# Fitting a nanobody to a helix and a strand edge

A site built from a helix and a neighbouring strand poses a double problem: a binder must cover nonpolar side chains while satisfying the backbone groups, amides and charges among them. Here the site belongs to a putative pterin-4-alpha-carbinolamine dehydratase from Actinomycetota, and the binder is a nanobody. All structures and binding outcomes below come from computation, not from measurement.

Target sequence: MGPIDWTEVERPALLRRRFEFPAYQHAQAFLNQLGGLSKQTGLYPDLSFGRTHVSVTVYGSNGATVDDAAREFAVRAAALPAVTVA

Starting nanobody: EVQLVESGGGLVQPGGSLRLSCAASGSFSSMDELAWYRQAPGKGRELVAGIIMGIFRRYADSVKGRFTISRDNAKNTLYLQMNSLRPEDTAVYYCAFRDLERFDDDDYAYWGQGTLVTVSS

Backbone model:
């Protein structure tokens, strides 16, 4: 079971979450903060986004299971200020 | 101001490969996206792939696993490697830039002239 509000997929092994925001500047702040997290951790998810949403896909590093690094990234992404200060 | 010049389009057989290039010049920001869009006859423009802030990649579902976007930061050039091409990939491919700090809609994106990709026997 993935972190709260993340969808865990087994084939291929990944975590996915769609983040919704009240306005574009919130989504913009999230993208910037996620960039910082990626640079710090070395883990770069795939993204899809529009004006008020960002969908984040975090792949398991070995392709077979969602590893601890992916789960920790997902938890930290969901805790970024842009997500928690709505 | 941003200027974008695409190249690398052409005629290719199904299952073939093609690499598109986009030479980008002008004023850029750390909050930007460089992307490839395509427009098939009678259809609207659709996103193919993008690089967001120079570090994140995104892909349309229809091209995932077949297309790879990359960027040479030293040359400020965007690439699209297209593998396992299909007839439905036939379109004019556009390089596009948008400033994510000023993004209201697609009208603020700068666009290249387009390069035609035809996938046919």
């Amino acid at each position: 079971m993935g972190p709260i509000d993340w969808t865990e997929v087994e084939r291929p092994a990944l975590l996915r979450r769609r983040f919704e925001f009240p306005a574009y500047q919130h989504a913009q702040a999230f993208l910037n903060q996620l960039g910082g997290l990626s640079k710090q951790t070395g883990l770069y998810p795939d993204l899809s986004f529009g004006r008020t949403h960002v969908s984040v896909t975090v792949y398991g590093s070995n392709g077979a299971t969602v590893d601890d690094a992916a789960r920790e990234f997902a938890v930290r992404a969901a805790a970024l200020p842009a997500v928690t200060v709505a | 101001e941003v200027q974008l010049v695409e190249s690398g389009g052409g005629l290719v057989q199904p299952g073939g490969s093609l690499r598109l290039s986009c030479a980008a010049s002008g004023s850029f920001s750390s909050m930007d996206e460089l992307a490839w869009y395509r427009q098939a006859p009678g259809k609207g423009r659709e996103l193919v792939a993008g690089i967001i802030m120079g570090i994140f990649r995104r892909y349309a579902d229809s091209v995932k696993g077949r297309f790879t976007i990359s960027r040479d930061n030293a040359k400020n050039t965007l690439y699209l490697q297209m593998n396992s091409l299909r007839p439905e990939d036939t379109a004019v491919y556009y390089c596009a830039f948008r400033d994510l700090e000023r993004f209201d809609d697609d009208d603020y994106a700068y666009w290249g002239q387009g390069t035609l990709v035809t996938v046919s026997s």

Numbering is sequential along each chain and follows no antibody scheme. Initially, the binder's CDR2 loop spans the target's helix and strand, while Met31 in CDR1 and Leu100 in CDR3 both meet target Gln28. Each round makes substitutions in the incumbent, the best design so far, and is judged against it.

## Round 1: R102D

R102D leaves computed binding about the same. Neither arginine nor aspartate at this CDR3 position holds a steady contact with the target, which probably explains why reversing the charge matters so little. The starting design remains the incumbent.

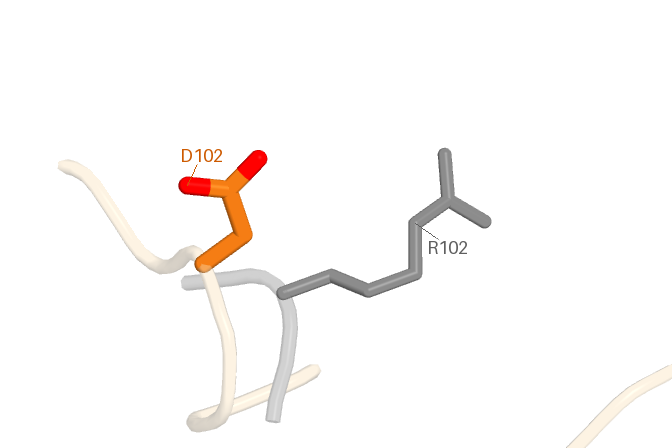
R102D, with the old side chain gray and the new one orange; target residues, blue in close-ups, are too distant to appear here. Here and below, any dashes link polar atoms that lie close in one sampled model; a bond that most other predictions lack is treated as absent in the text.

## Round 2: R58E

With R58E, the nanobody is predicted to bind much more tightly. Arg58 in CDR2 rests against target Phe49 and hydrogen-bonds to its backbone. Glu58 does both and also lies against target Leu47 and Ser48, although binder Met53 loses contact with target Asn32.

The shorter, acidic side chain may fit the strand edge better, since a carboxylate can accept a hydrogen bond from a backbone NH, whereas arginine donates to carbonyls. Glu58 is carried forward.

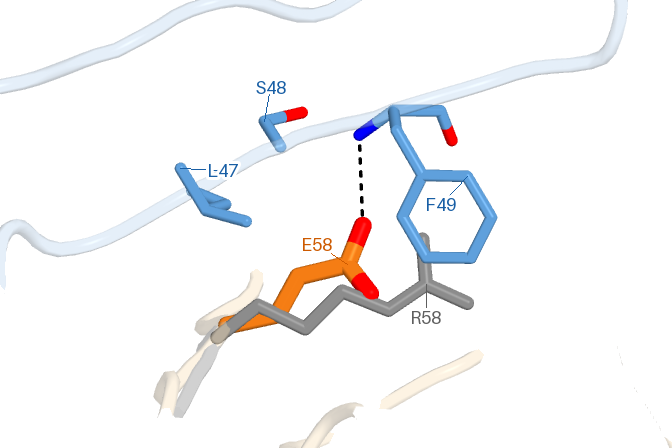
R58E beside target Leu47, Ser48 and Phe49.

## Round 3: D32N and D104E

Together, D32N and D104E make no appreciable difference to predicted binding, and neither is kept. Position 32 in CDR1 has no stable contact before or after. In CDR3, Asp104 only grazes target Tyr24 and Arg51, while the longer Glu104 forms a salt bridge with Arg51. Losses elsewhere may offset this: binder Met31 leaves target Asn32, and binder Glu58 leaves target Leu47 and Ser48.

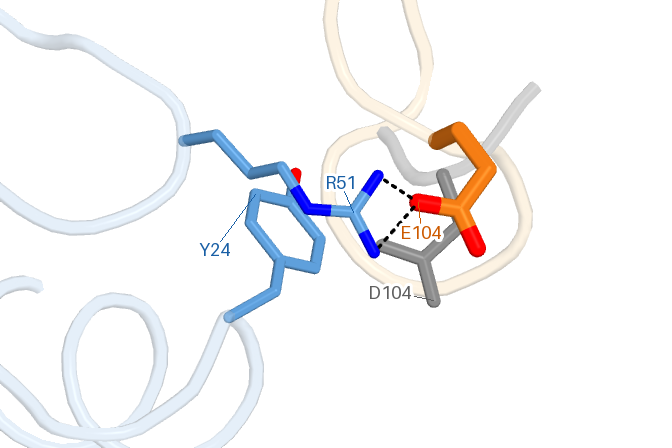
D104E with target Tyr24 and Arg51.

## Round 4: E33R and D104S

Computed binding goes down with E33R and D104S, so the incumbent stays. Glu33 in CDR1 sits against target Phe49, which Arg33 hardly reaches, and Ser104 merely brushes target Arg51.

Other contacts shift too. Among them, binder Asp32 and Arg98 engage target Phe49, while binder Met31 lets go of target Gln28 and Asn32. Reduced contact with the helix may be the cost, but neither substitution can be singled out.

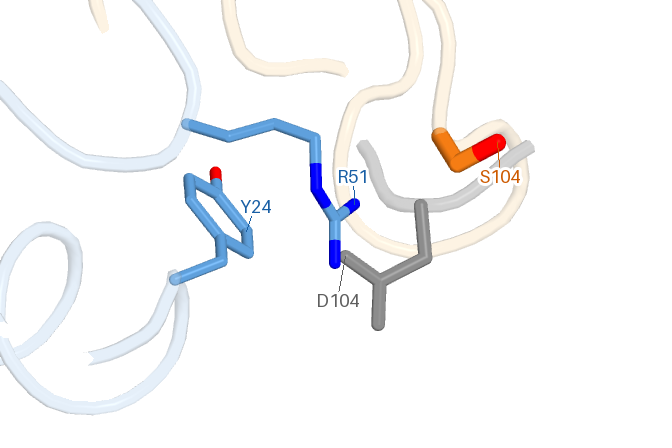
D104S near target Tyr24 and Arg51.

## Round 5: L100Y

The L100Y variant is predicted to bind far more weakly and is dropped. In the incumbent, Leu100 hydrogen-bonds through its backbone to target Tyr24 and Gln28 and sets its side chain against Phe49. The variant cannot be placed reliably on the target. Plausibly, a rigid phenol ring does not fit where leucine links helix and strand.

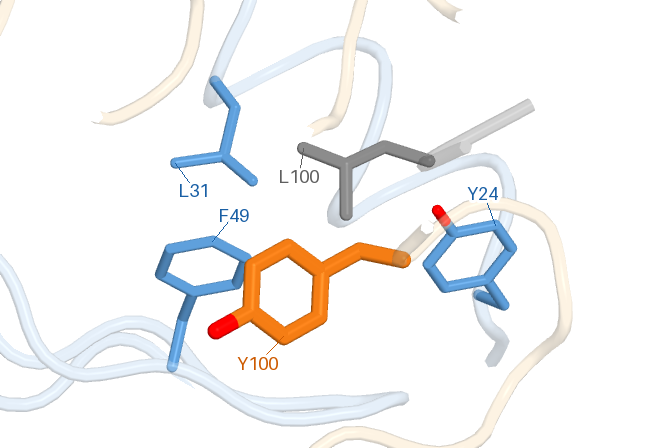
L100Y among target Tyr24, Leu31 and Phe49.

## Round 6: M31H

M31H lowers computed binding, so methionine stays. Binder Met31 lies along Gln28 and Asn32 of the target helix, and histidine trades that packing for a hydrogen bond to Asn32. Surface hydrogen bonds compete with water, so this one may not repay the lost contact.

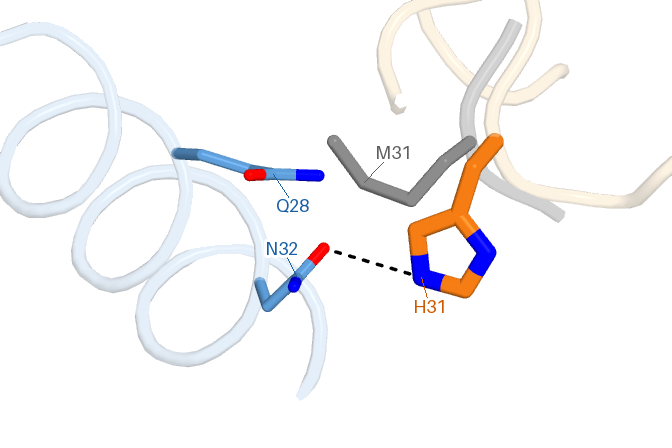
M31H facing target Gln28 and Asn32.

## Round 7: D104N

Predicted binding is essentially unchanged by D104N, which is not retained. Asparagine loses even the faint contact that Asp104 makes with target Tyr24 and Arg51. The negative charge here seems to contribute little, despite the nearby arginine.

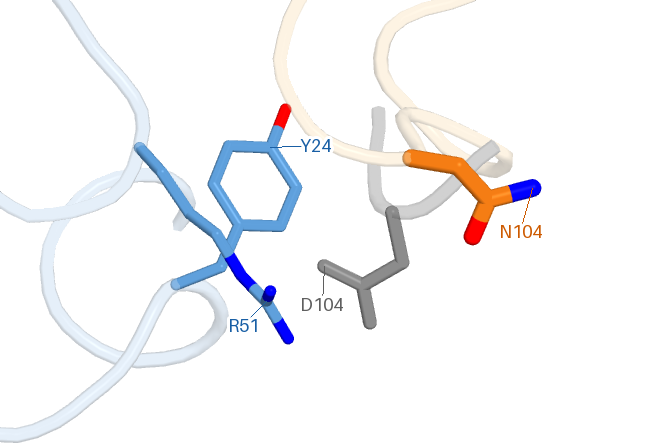
D104N alongside target Tyr24 and Arg51.

## Round 8: F56L and Y59R

Pairing F56L with Y59R in CDR2 sends computed binding sharply down, and the incumbent stands. Binder Phe56 nestles among target Leu34, Gly35, Ser38, Pro45 and Leu47, whereas Tyr59 only skims target Asp46 and Leu47. The variant has no dependable bound arrangement. Losing the well-packed ring is the likelier cause, though this round cannot separate the two.

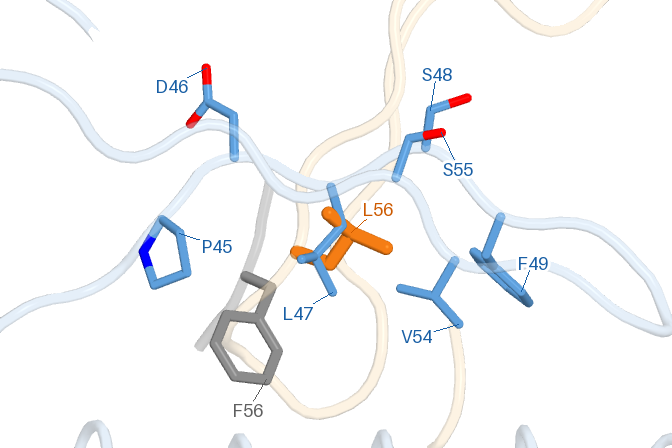
F56L overlaid on the incumbent's pose, with target residues including Pro45, Asp46, Leu47 and Phe49.

## Round 9: I55V and E58Q

A nanobody carrying I55V and E58Q is predicted to bind much more weakly, and is set aside. Ile55 in CDR2 touches target Gly35, Lys39 and Tyr44; the smaller valine keeps only Tyr44. Gln58 loses the hydrogen bond to the target Phe49 backbone and most of its contact with Leu47, Ser48 and Phe49. Binder Met53 regains target Asn32, but both substituted positions loosen, and either could account for the decline.

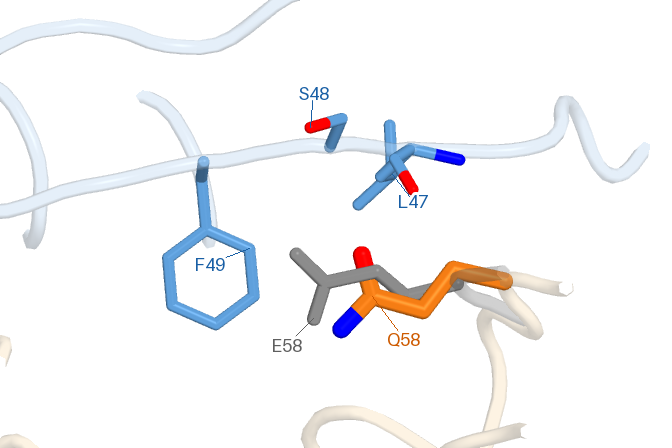
E58Q beside target Leu47, Ser48 and Phe49.

## Round 10: E33V and E58V

Computed binding falls steeply with E33V and E58V, so both glutamates stay. In the incumbent, both touch target Phe49, and Glu58 also runs along Leu47 and Ser48. The variant's placement is too uncertain to read. Valine's short, nonpolar side chain cannot reproduce Glu58's hydrogen bond to the strand, which may be part of the explanation.

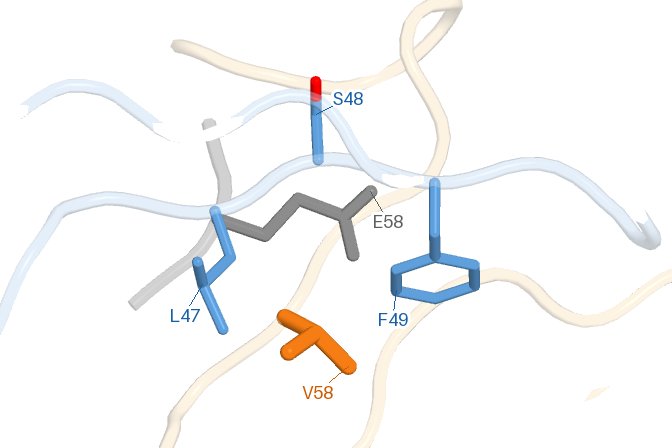
E58V with target Leu47, Ser48 and Phe49.

## Round 11: I55T

I55T alone greatly weakens predicted binding and is discarded. No trustworthy complex emerges to show what becomes of the contacts with target Gly35, Lys39 and Tyr44. Threonine keeps isoleucine's branching but is smaller and polar, suggesting that this patch favors nonpolar bulk.

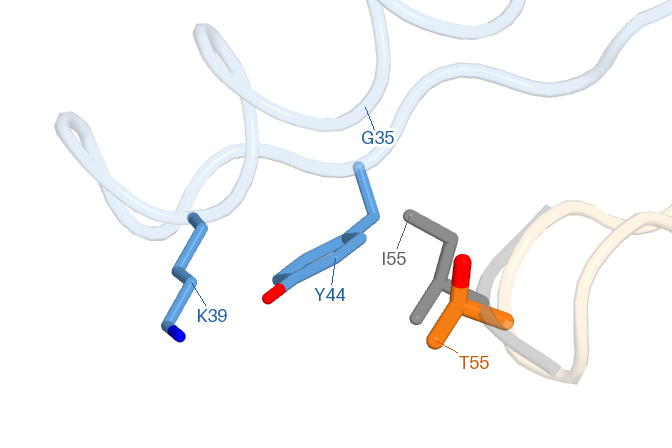
I55T near target Gly35, Lys39 and Tyr44.

## Round 12: L100M and E101S

With L100M and E101S in CDR3, computed binding goes far down, and the incumbent holds. Met100 still meets target Phe49 and keeps its backbone hydrogen bond to Tyr24, but loses the one to Gln28. Glu101 only grazes target Gln28, and Ser101 is similarly marginal at Tyr24 and Gln28. Binder Glu58 also slips off target Leu47. These modest losses do not fully explain so large a drop.

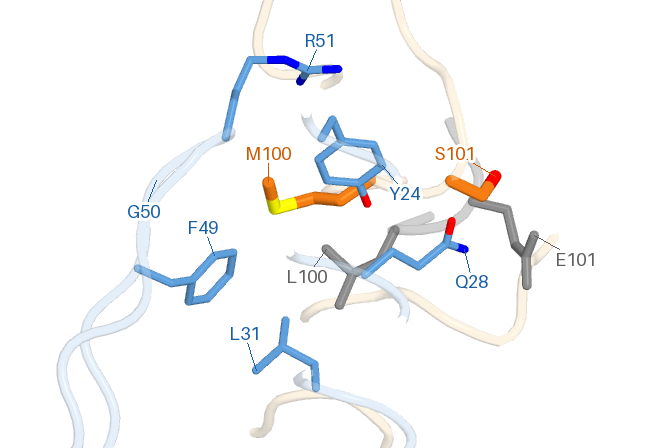
L100M and E101S with target residues including Tyr24, Gln28 and Phe49.

## Round 13: M31L and R57F

The combination of M31L and R57F is predicted to bind more weakly and is not adopted. Binder Leu31 preserves the packing against target Gln28 and Asn32. Phe57 in CDR2, like Arg57, makes a main-chain hydrogen bond with the backbone of target Leu47. Binder Phe103 even gains a backbone hydrogen bond to target Arg51, and binder Asp104 settles against target Tyr24. The contacts leave this result unexplained.

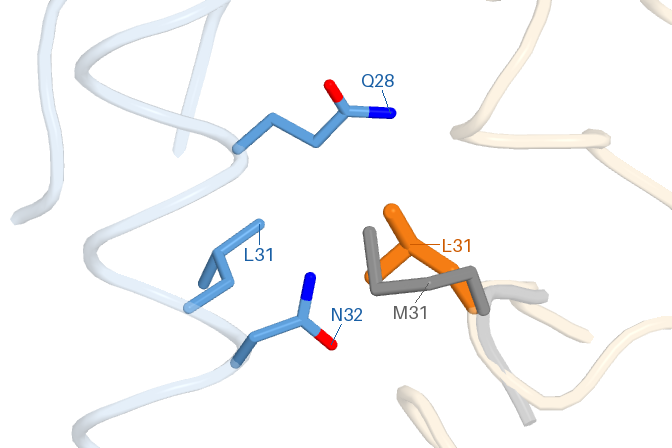
M31L facing target Gln28, Leu31 and Asn32.

## Round 14: F56L

By itself, F56L drives computed binding steeply down, so Phe56 remains. As in round 8, the variant cannot be positioned with confidence, and Y59R is evidently not needed for that effect. Leucine is hydrophobic too, but probably lacks the ring's reach across target Leu34, Gly35, Ser38, Pro45 and Leu47.

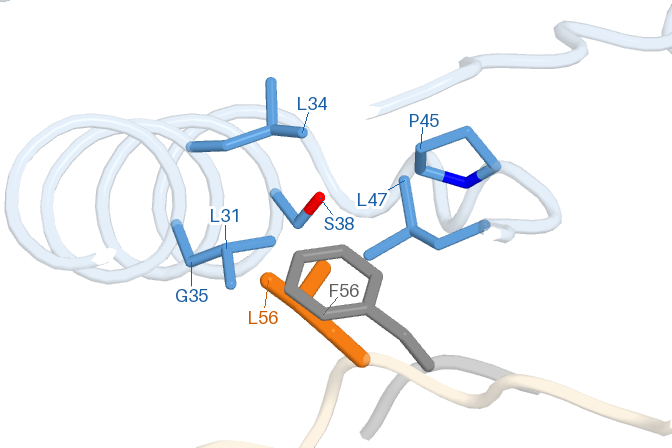
F56L among target Leu31, Leu34, Gly35, Ser38, Pro45 and Leu47.

## Round 15: R57A and L100I

R57A with L100I gives much weaker predicted binding, and neither is kept. Both original residues hydrogen-bond through their backbones, Arg57 to target Leu47 and Leu100 to target Tyr24 and Gln28. The variant yields no reliable geometry for comparison. Isoleucine branches closer to the main chain and might disturb its placement, but the loss of arginine could matter as well.

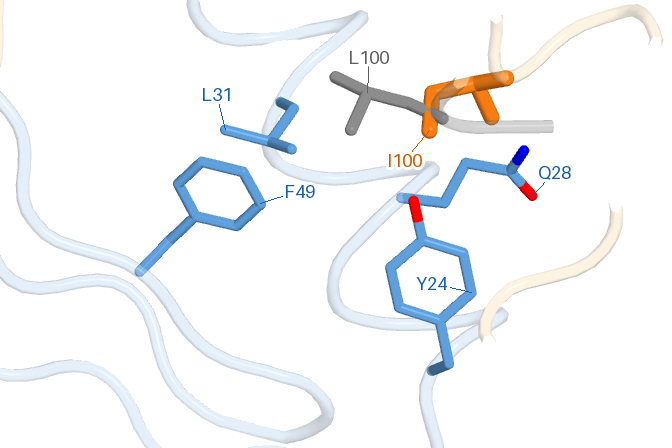
L100I overlaid on the incumbent's pose, with target Tyr24, Gln28, Leu31 and Phe49.

## Round 16: E101R and F103W

With E101R and F103W in CDR3, computed binding goes up, and both are carried forward. Where Glu101 only brushes target Gln28, Arg101 hydrogen-bonds to it through its own backbone. Trp103 covers the same target residues as Phe103: Tyr24, Phe49, Gly50 and Arg51. Elsewhere, binder Arg57 gains a salt bridge with target Asp46. A broader ring and a better-seated loop may both help, but their contributions cannot be separated.

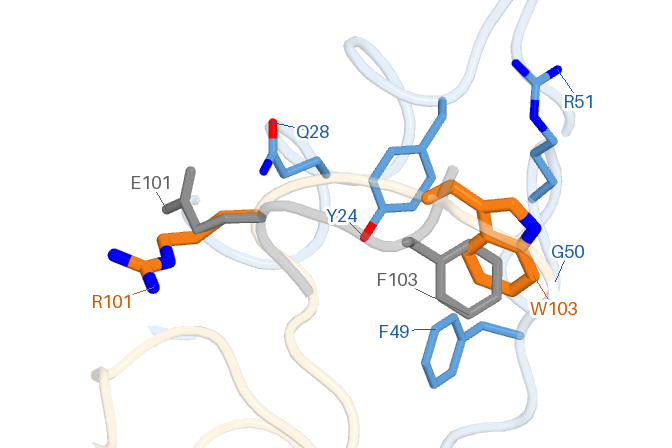
E101R and F103W with target Tyr24, Gln28, Phe49, Gly50 and Arg51.

## What this target wants from a binder

The best design carries R58E, E101R and F103W. It is predicted to bind far more tightly than the starting nanobody, with moderate confidence in the modelled interface.

Final nanobody: EVQLVESGGGLVQPGGSLRLSCAASGSFSSMDELAWYRQAPGKGRELVAGIIMGIFREYADSVKGRFTISRDNAKNTLYLQMNSLRPEDTAVYYCAFRDLRRWDDDDYAYWGQGTLVTVSS

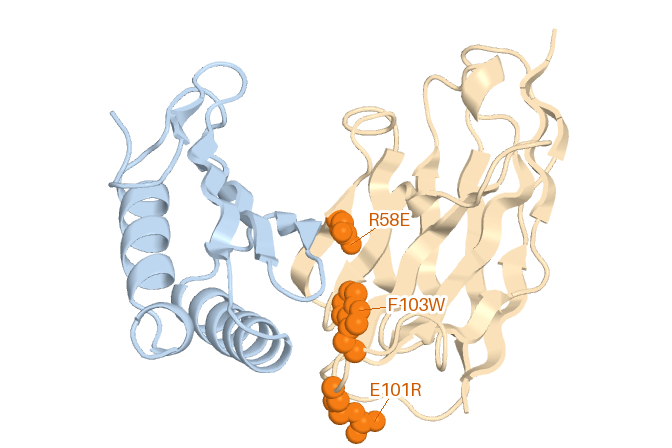
The final complex, with the target pale blue, the binder pale orange and the substituted side chains as orange spheres.

The predictions favor well-fitted nonpolar side chains across the helix and strand: an aromatic ring at binder position 56, isoleucine at 55, leucine at 100 and methionine at 31. Target Phe49 is a hub, contacted in the final model by binder Glu33, Ile52, Arg98, Leu100 and Trp103.

Along the strand edge, they favor glutamate at binder position 58, although its contacts with target Phe49 do not persist in the final model. Beside it, Arg57 pairs with the target's backbone and its Asp46. In CDR3, they favor Arg101 and Trp103 together, while positions 102 and 104 appear tolerant of changes in charge.

The models argue against shrinking binder Phe56, making position 55 small and polar, or putting tyrosine at 100. They also suggest that an added hydrogen bond or salt bridge is no assurance of improvement when existing packing is lost along with it.